# Side-chain substitutions in a minibinder against a SnoaL-like protein

The target was a SnoaL-like domain-containing protein from Pseudomonadota.

Target sequence: MLRSTLAAAALLATPAMAEIAGDPVTADTLLDRTEMIRIADALDAAVDAQDWPAARALFTDEIYVDFTSLVGGEPATIPADGLIAGWSANLTGEKSSFHLRGNHRISFDGADAALMQSHGYAWNQMPSGALEENGGNPMWEVWGTYTHSFTRTEDGWLVSAMTFTATAERGNDYVRNTPGS

Starting sequence of the 65-residue minibinder: SDMTEEEVIAKLKEMLLGLIFIGKKNVDDEDIDELIEEAEKFLEENPDSEEVKVFLELVKILRNN

Structure prediction before any mutation:
Amino acid sequence: MLRSTLAAAALLATPAMAEIAGDPVTADTLLDRTEMIRIADALDAAVDAQDWPAARALFTDEIYVDFTSLVGGEPATIPADGLIAGWSANLTGEKSSFHLRGNHRISFDGADAALMQSHGYAWNQMPSGALEENGGNPMWEVWGTYTHSFTRTEDGWLVSAMTFTATAERGNDYVRNTPGS
Amino acid sequence: SDMTEEEVIAKLKEMLLGLIFIGKKNVDDEDIDELIEEAEKFLEENPDSEEVKVFLELVKILRNN
């Protein structure tokens, strides 16, 4: 039964919930694939370093975001500055993060658009979460699938959409839900 | 006493965190509406605060989605 929305989504470079197999690697796409992986890796490194100018530089001016699998609500297209504002409000002070991704699958939609899926693991750590009144565990962890959409611009490839589909999480909801500082 | 621009921006950023990363379902509509009102009052007194305008507009967009 592969006429589900998962199959249809692959058709139009749409969303998060559809798994992709990815396109075969060819010489014509090798540099673009390497650059897309570099950009997603640089983004995770920038977020974990709390280098918000570096993270901001990797996005188009507006970005479609869909974290609703984890957080509910509705997807939205927002200025990238708003995404950075939310991220930096959370990951500050004593709160740190770690992101790891792999299993990249890339599908091109013409010369100027592509979609990359990857498996992801992340933790947040907050020492004050280890206090008994805060749940007693300084860690929160999550596993899931990222989808990054890339758009080729005059300045090169930039991330134009992010979706995260959470499949498992564990740890302290205090750490998950409480900004650093 | 009255909030500074820094304090309004910090509240707006914390609300954006809630709406984007923690979850709209876990944020009371009343808290969102109160912040919108506070930020609008600030802007009446400080109409040149562009950063407050941008973040307030984002909160309103996400509130209504």

The site comprised a target helix spanning Asp81 to Asn90, the strand bearing Ile78 and Pro79, the stretch from Phe67 to Pro75, and a C-terminal segment around Asn177. All structures were computed, and every effect on binding was judged from a prediction model's assessment of the interface, not measured. Each round compared a variant with the incumbent, the best design up to that point, from which it was made. Substitutions always refer to the binder.

## 1. p.Lys24Glu

The loop substitution p.Lys24Glu was predicted to be deleterious. It reversed a charge, but neither the starting design nor the variant could be placed reliably on the target, so no contact explained the result. Lys24 was retained.

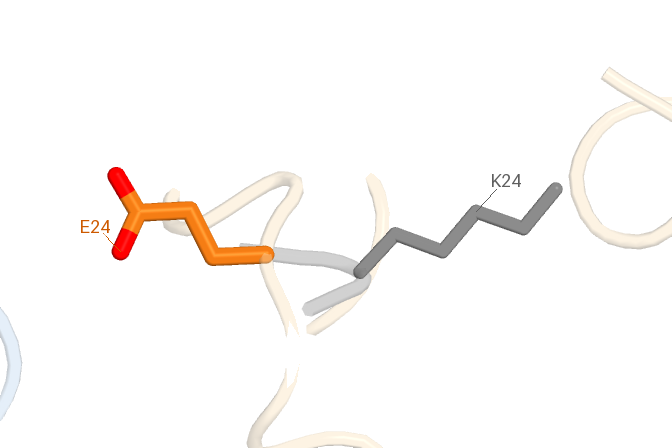
The p.Lys24Glu site, with the old binder laid onto the new pose, the old side chain gray and the new orange; target residues, blue in close-ups, are too distant to be drawn. Only one of the repeated predictions is pictured each time, with dashes for its possible hydrogen bonds; the discussion ignores those that don't recur across predictions.

## 2. p.Lys13Ala

Computed binding went down with p.Lys13Ala, in helix 1. A long, charged side chain was cut back to a methyl group, but the binding mode was uncertain both before and after, leaving the cause open. The starting design remained the incumbent.

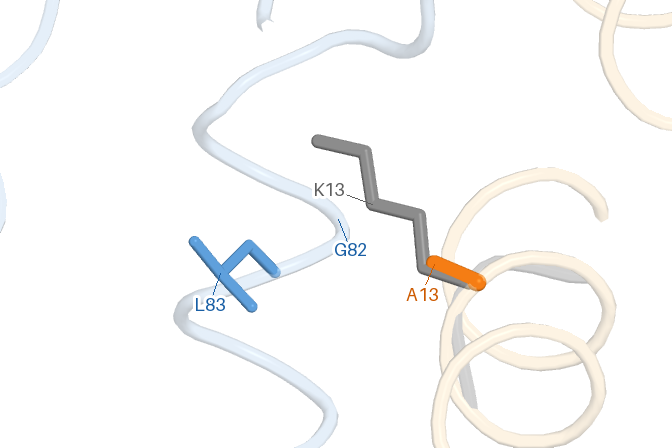
The p.Lys13Ala site with target Gly82 and Leu83, the old binder laid onto the new pose.

## 3. p.Leu17Phe

The substitution p.Leu17Phe, also in helix 1, was predicted to be strongly beneficial. A well-defined complex emerged, in which Phe17 lay against target Gly86 and Asn90. Glycine leaves an exposed patch of backbone on a helix, and a flat aromatic ring probably covered this better than branched leucine could. The variant became the incumbent.

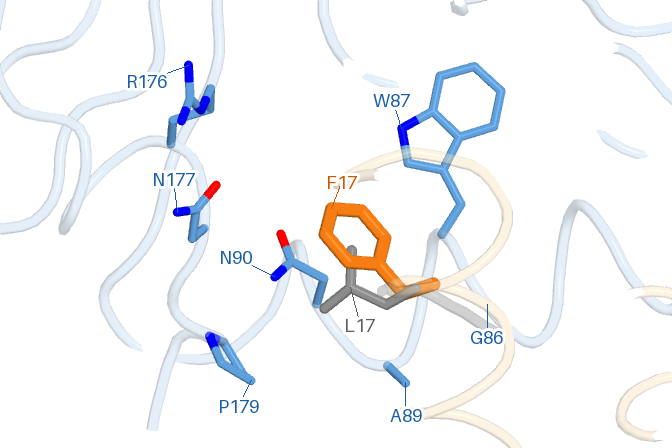
The p.Leu17Phe site among target Gly86, Trp87, Asn90, Asn177 and Pro179.

## 4. p.Ile20Leu

The variant carrying p.Ile20Leu was predicted to bind worse. At this helix 1 position, both isomers rested against the hydrophobic target residues Ile78 and Leu83. Moving the branch point may have altered the fit, but the contacts themselves did not account for the decline. The substitution was not carried forward from this round.

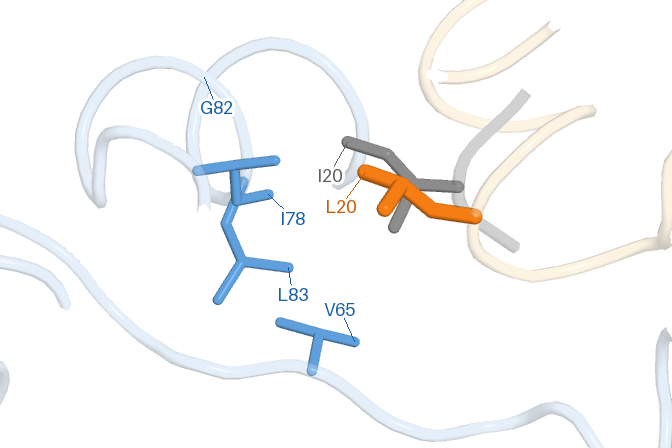
The p.Ile20Leu site with target Val65, Ile78, Gly82 and Leu83.

## 5. p.Leu16Lys

Computed binding fell sharply with p.Leu16Lys. In helix 1 of the incumbent, Leu16 only grazed target Gly82, Ala85 and Gly86, yet with lysine there the binder could no longer be positioned with confidence. These small residues offer no counter-charge, so an ammonium group was probably costly to accommodate. Leu16 stayed.

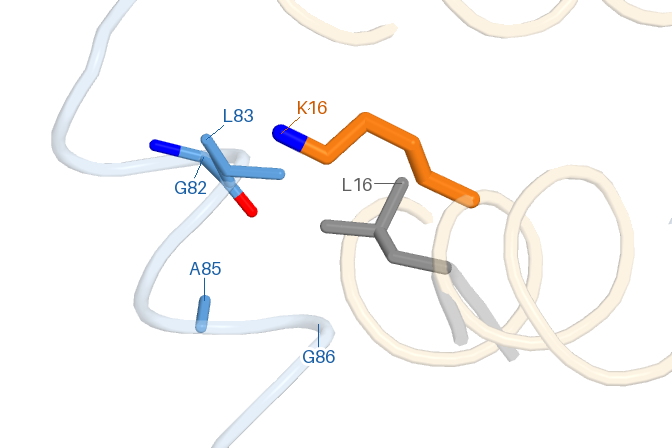
The p.Leu16Lys site with target Gly82, Leu83, Ala85 and Gly86.

## 6. p.Leu16Tyr

At the same position, p.Leu16Tyr was predicted to destabilize the complex severely. Leucine's light contact with target Gly82, Ala85 and Gly86 again gave way to an uncertain binding mode. Lysine and tyrosine are both longer and more polar than leucine, which suggested a confined, nonpolar space beside the target helix. The incumbent was unchanged.

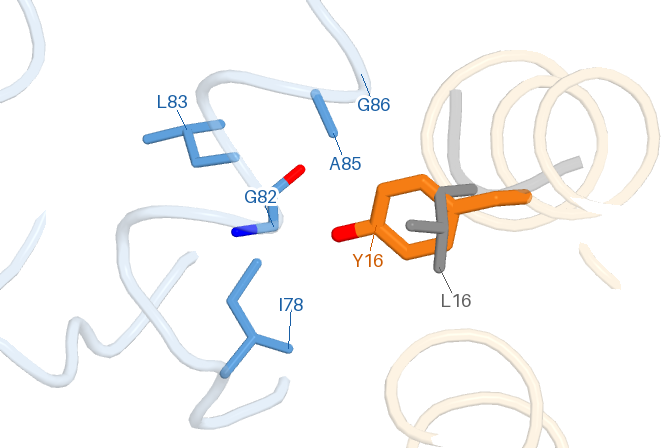
The p.Leu16Tyr site with target Ile78, Gly82, Leu83, Ala85 and Gly86.

## 7. p.Glu14Leu + p.Ile20Leu

The helix 1 pair p.Glu14Leu + p.Ile20Leu was predicted to bind better. Leu14 met target Pro179, as glutamate had, while Leu20 kept target Ile78 but lost Leu83. Elsewhere, binder Phe17 gained contact with target Asn177 and Pro179, and binder Phe21 with target Gly86.

This variant differed from the inferior one of round 4 only at position 14, which pointed to p.Glu14Leu as the source of the gain. A hydrocarbon side chain plausibly suited the proline ring better than a carboxylate did. Both substitutions entered the incumbent.

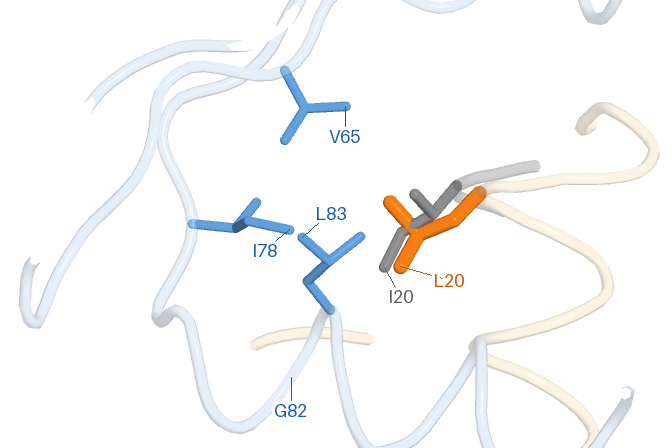
The p.Ile20Leu site of this variant, with target Val65, Ile78, Gly82 and Leu83.

## 8. p.Lys13Trp + p.Asn65His

The combination p.Lys13Trp + p.Asn65His was far inferior by the score. Lys13 had lain against target Ala85, and the binder's C-terminal Asn65 had touched target Glu74 and hydrogen-bonded to its backbone. The variant had no dependable placement. Crowding by the indole or loss of the terminal hydrogen bond could have been responsible, but the effects were not separable, and neither substitution was kept.

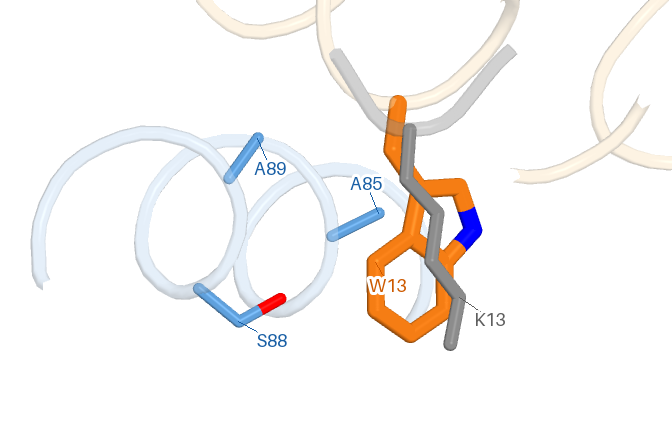
The p.Lys13Trp site with target Ala85, Ser88 and Ala89.

## 9. p.Phe55Tyr

In helix 3, p.Phe55Tyr was predicted to be deleterious. Either ring contacted target Ala85, and the added hydroxyl found no hydrogen-bond partner on the target. Binder Phe21 gained a backbone hydrogen bond to target Arg176 but lost Gly86, and binder Phe17 lost target Pro179. The hydroxyl may therefore have disturbed the seating of the helix 1 aromatics. Phe55 was retained.

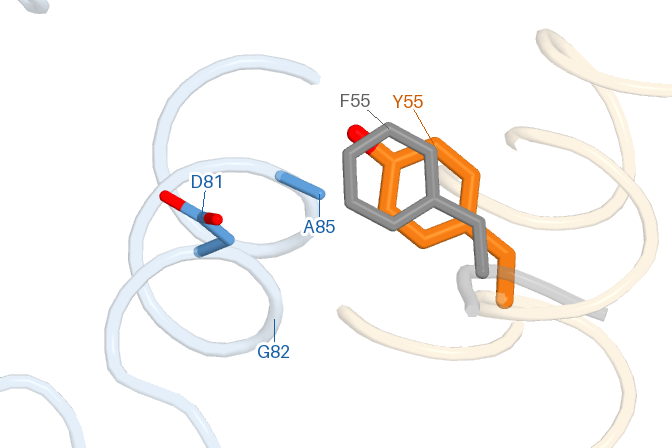
The p.Phe55Tyr site with target Asp81, Gly82 and Ala85.

## 10. p.Ile22Trp

The variant with p.Ile22Trp, in the loop after helix 1, was predicted to bind much worse. Isoleucine had rested on target Asn177, whereas tryptophan reached target Trp140 and Arg176, and the binder shifted. Binder Leu20 gained target Leu83, but Phe17 parted from target Asn177 and Pro179, and Phe21 from target Gly86. The large indole apparently found room at the expense of existing packing, and Ile22 stayed.

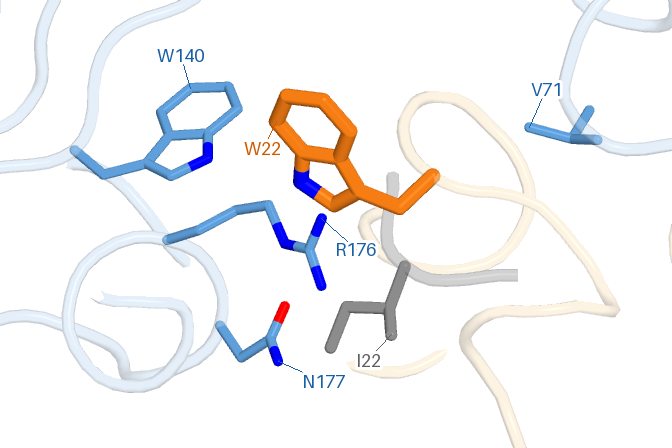
The p.Ile22Trp site with target Val71, Trp140, Arg176 and Asn177.

## 11. p.Phe17Tyr + p.Ile22Val

Computed binding dropped steeply with p.Phe17Tyr + p.Ile22Val. Tyr17 preserved the contacts with target Gly86, Asn90 and Pro179, lost Asn177, and formed hydrogen bonds to Asn90 and the backbone of Arg176. Val22, like isoleucine, touched target Asn177. The new bonds may not have repaid the cost of stripping water from the hydroxyl, or valine may have filled its space less well. Neither change was tested alone, and both were discarded.

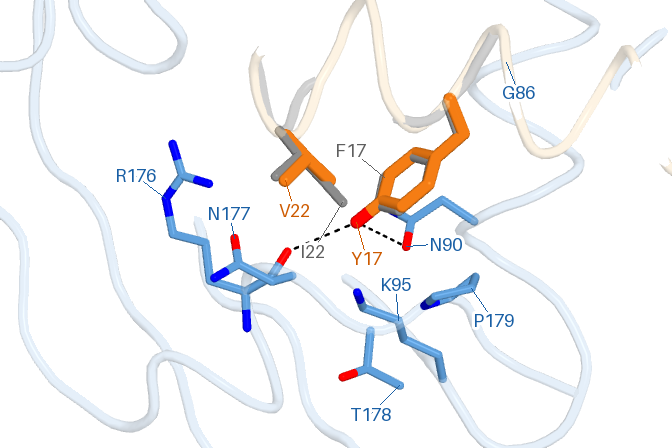
The p.Phe17Tyr + p.Ile22Val sites with target Gly86, Asn90, Arg176, Asn177 and Pro179.

## 12. p.Phe21Ser

At the end of helix 1, p.Phe21Ser was predicted to destabilize the complex. Phenylalanine had nestled among target Phe67, Leu83, Gly86 and Trp87, whereas serine merely brushed Val71, Trp87 and Arg176. The small polar side chain presumably left this hydrophobic, partly aromatic surface poorly covered. The incumbent kept Phe21.

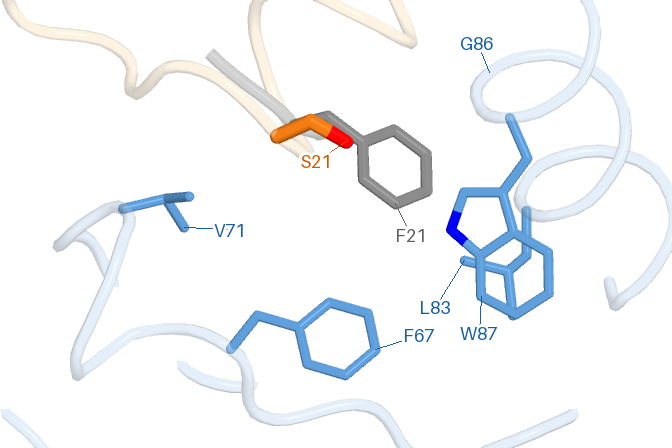
The p.Phe21Ser site with target Phe67, Val71, Leu83, Gly86 and Trp87.

## 13. p.Gly23His

The loop substitution p.Gly23His was predicted to be beneficial. Glycine had scarcely reached target Val71, but histidine packed against it, and the neighboring binder Lys24 gained a main-chain hydrogen bond to the Val71 backbone. Replacing glycine may have both added contact surface and restrained the loop in a suitable conformation. His23 was carried forward.

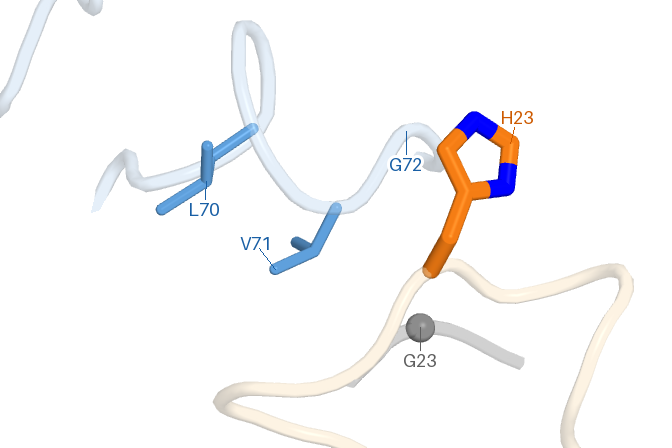
The p.Gly23His site with target Leu70, Val71 and Gly72.

## 14. p.Ile22Ser

With p.Ile22Ser, the design was markedly inferior by the score. Serine replaced isoleucine's packing against target Asn177 with a hydrogen bond, and binder His23 lost its contact with target Val71. Together with round 10, this suggested that a medium-sized hydrophobic residue supported the loop in a way that neither a polar bond nor extra bulk could reproduce. Ile22 was retained.

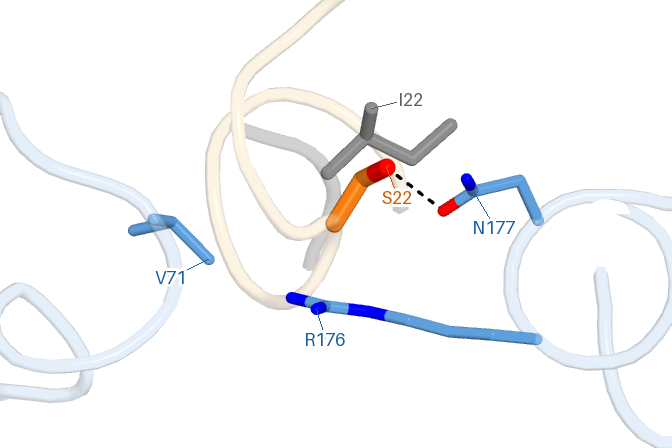
The p.Ile22Ser site with target Val71, Arg176 and Asn177.

## 15. p.Lys24Arg

The charge-conserving p.Lys24Arg variant was predicted to bind worse. The main-chain hydrogen bond to target Val71 survived, but lysine's contact with target Gly73 disappeared, while binder Phe55 gained target Gly82. Since glutamate had also been unfavorable here, albeit in the starting design, lysine's slender shape may have mattered beyond its charge. The incumbent stood.

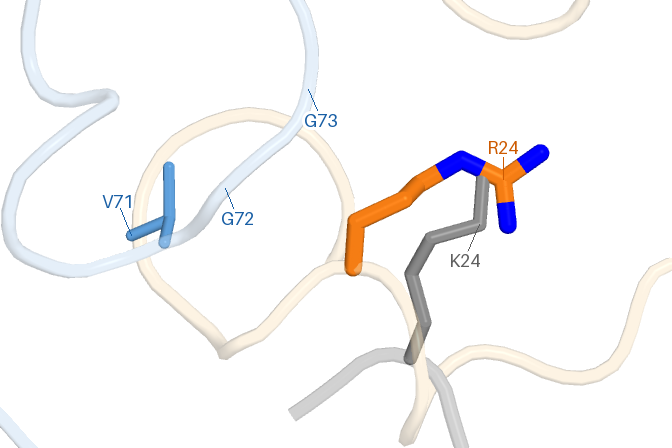
The p.Lys24Arg site with target Val71, Gly72 and Gly73.

## 16. p.Phe21Trp + p.His23Ile

The pair p.Phe21Trp + p.His23Ile was predicted to be strongly deleterious. Phe21 had engaged target Phe67, Leu83, Gly86 and Trp87, and His23 had covered target Val71, but the variant yielded no reliable complex. Tryptophan may have been too large, or β-branched isoleucine may have strained the loop. The loss could not be assigned to either, and neither was adopted.

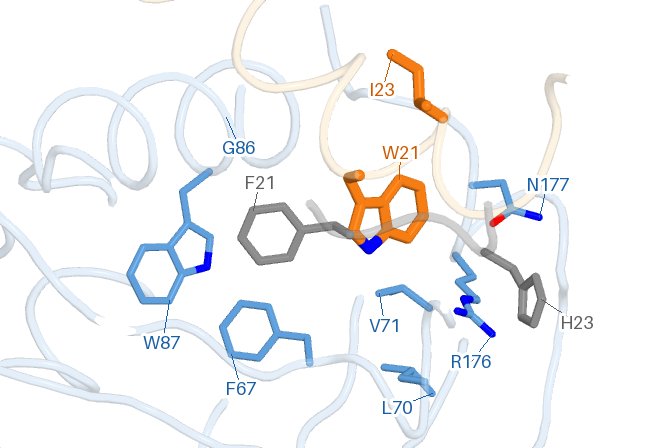
The p.Phe21Trp + p.His23Ile variant laid onto the earlier design's pose, with target Phe67, Leu70, Val71, Gly86 and Trp87.

## 17. p.Leu58Ala

Computed binding went up with p.Leu58Ala, in helix 3. Leucine had packed against target Ile78, Pro79 and Gly82, which alanine only skimmed. Helix 1, however, gained contacts: Lys13 hydrogen-bonded to target Ser88, Leu16 settled on target Gly82, and Leu20 reached target Leu83. Removing bulk from one helix probably let the other sit more closely. The variant became the incumbent.

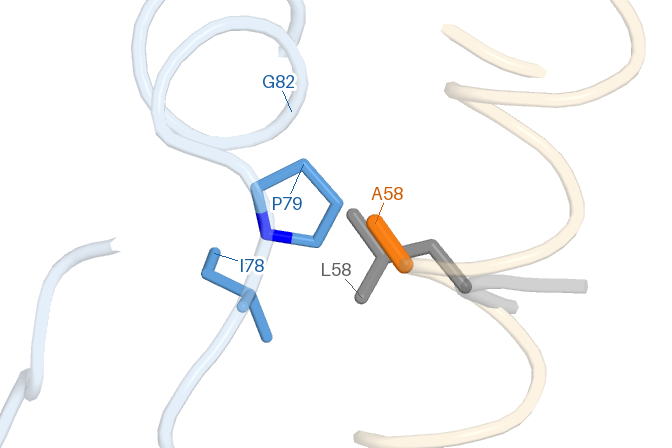
The p.Leu58Ala site with target Ile78, Pro79 and Gly82.

## The final design and the target's preferences

The best design of the series was that of round 17, which carried p.Glu14Leu + p.Leu17Phe + p.Ile20Leu + p.Gly23His + p.Leu58Ala. It had a confidently modelled interface and was predicted to bind far better than the starting design.

Final sequence: SDMTEEEVIAKLKLMLFGLLFIHKKNVDDEDIDELIEEAEKFLEENPDSEEVKVFLEAVKILRNN

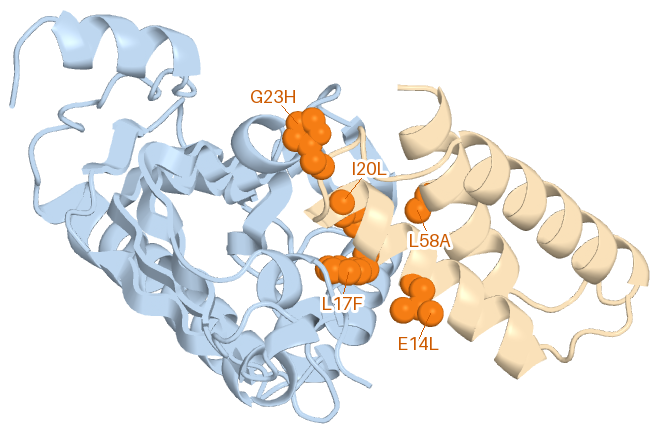
The whole final complex, with the target pale blue, the binder pale orange and the side chains that differ from the start as orange spheres.

The predictions favored a largely nonpolar face on binder helix 1, centered on phenylalanines at 17, over target Gly86 and Asn90, and at 21, against target Phe67, Leu83 and Trp87. Around them, leucine was preferred at 14, beside target Pro179, and at 16, beside target Gly82. Position 20 presented an aliphatic side chain to target Ile78 and Leu83, with isoleucine ahead of leucine in the only direct comparison. In the following loop, the preferred residues were isoleucine at 22 against target Asn177, histidine at 23 against target Val71, and lysine at 24. On helix 3, phenylalanine was favored at 55 and the small alanine at 58.

Binder Lys13 and Asn65 supplied hydrogen bonds, to target Ser88 and the Pro75 backbone respectively. Binder Val54, Ile61 and Leu62 covered the target's Ile78–Pro79 strand but were never varied, nor was Glu57, which lay near the like-charged target Glu62.

The predictions disfavored long polar side chains at 16, serine at 21 or 22, tryptophan at 22 and an added hydroxyl at 55. Overall, they favored closely fitted hydrophobic side chains over extra bulk, and over hydrogen bonds gained at the cost of packing.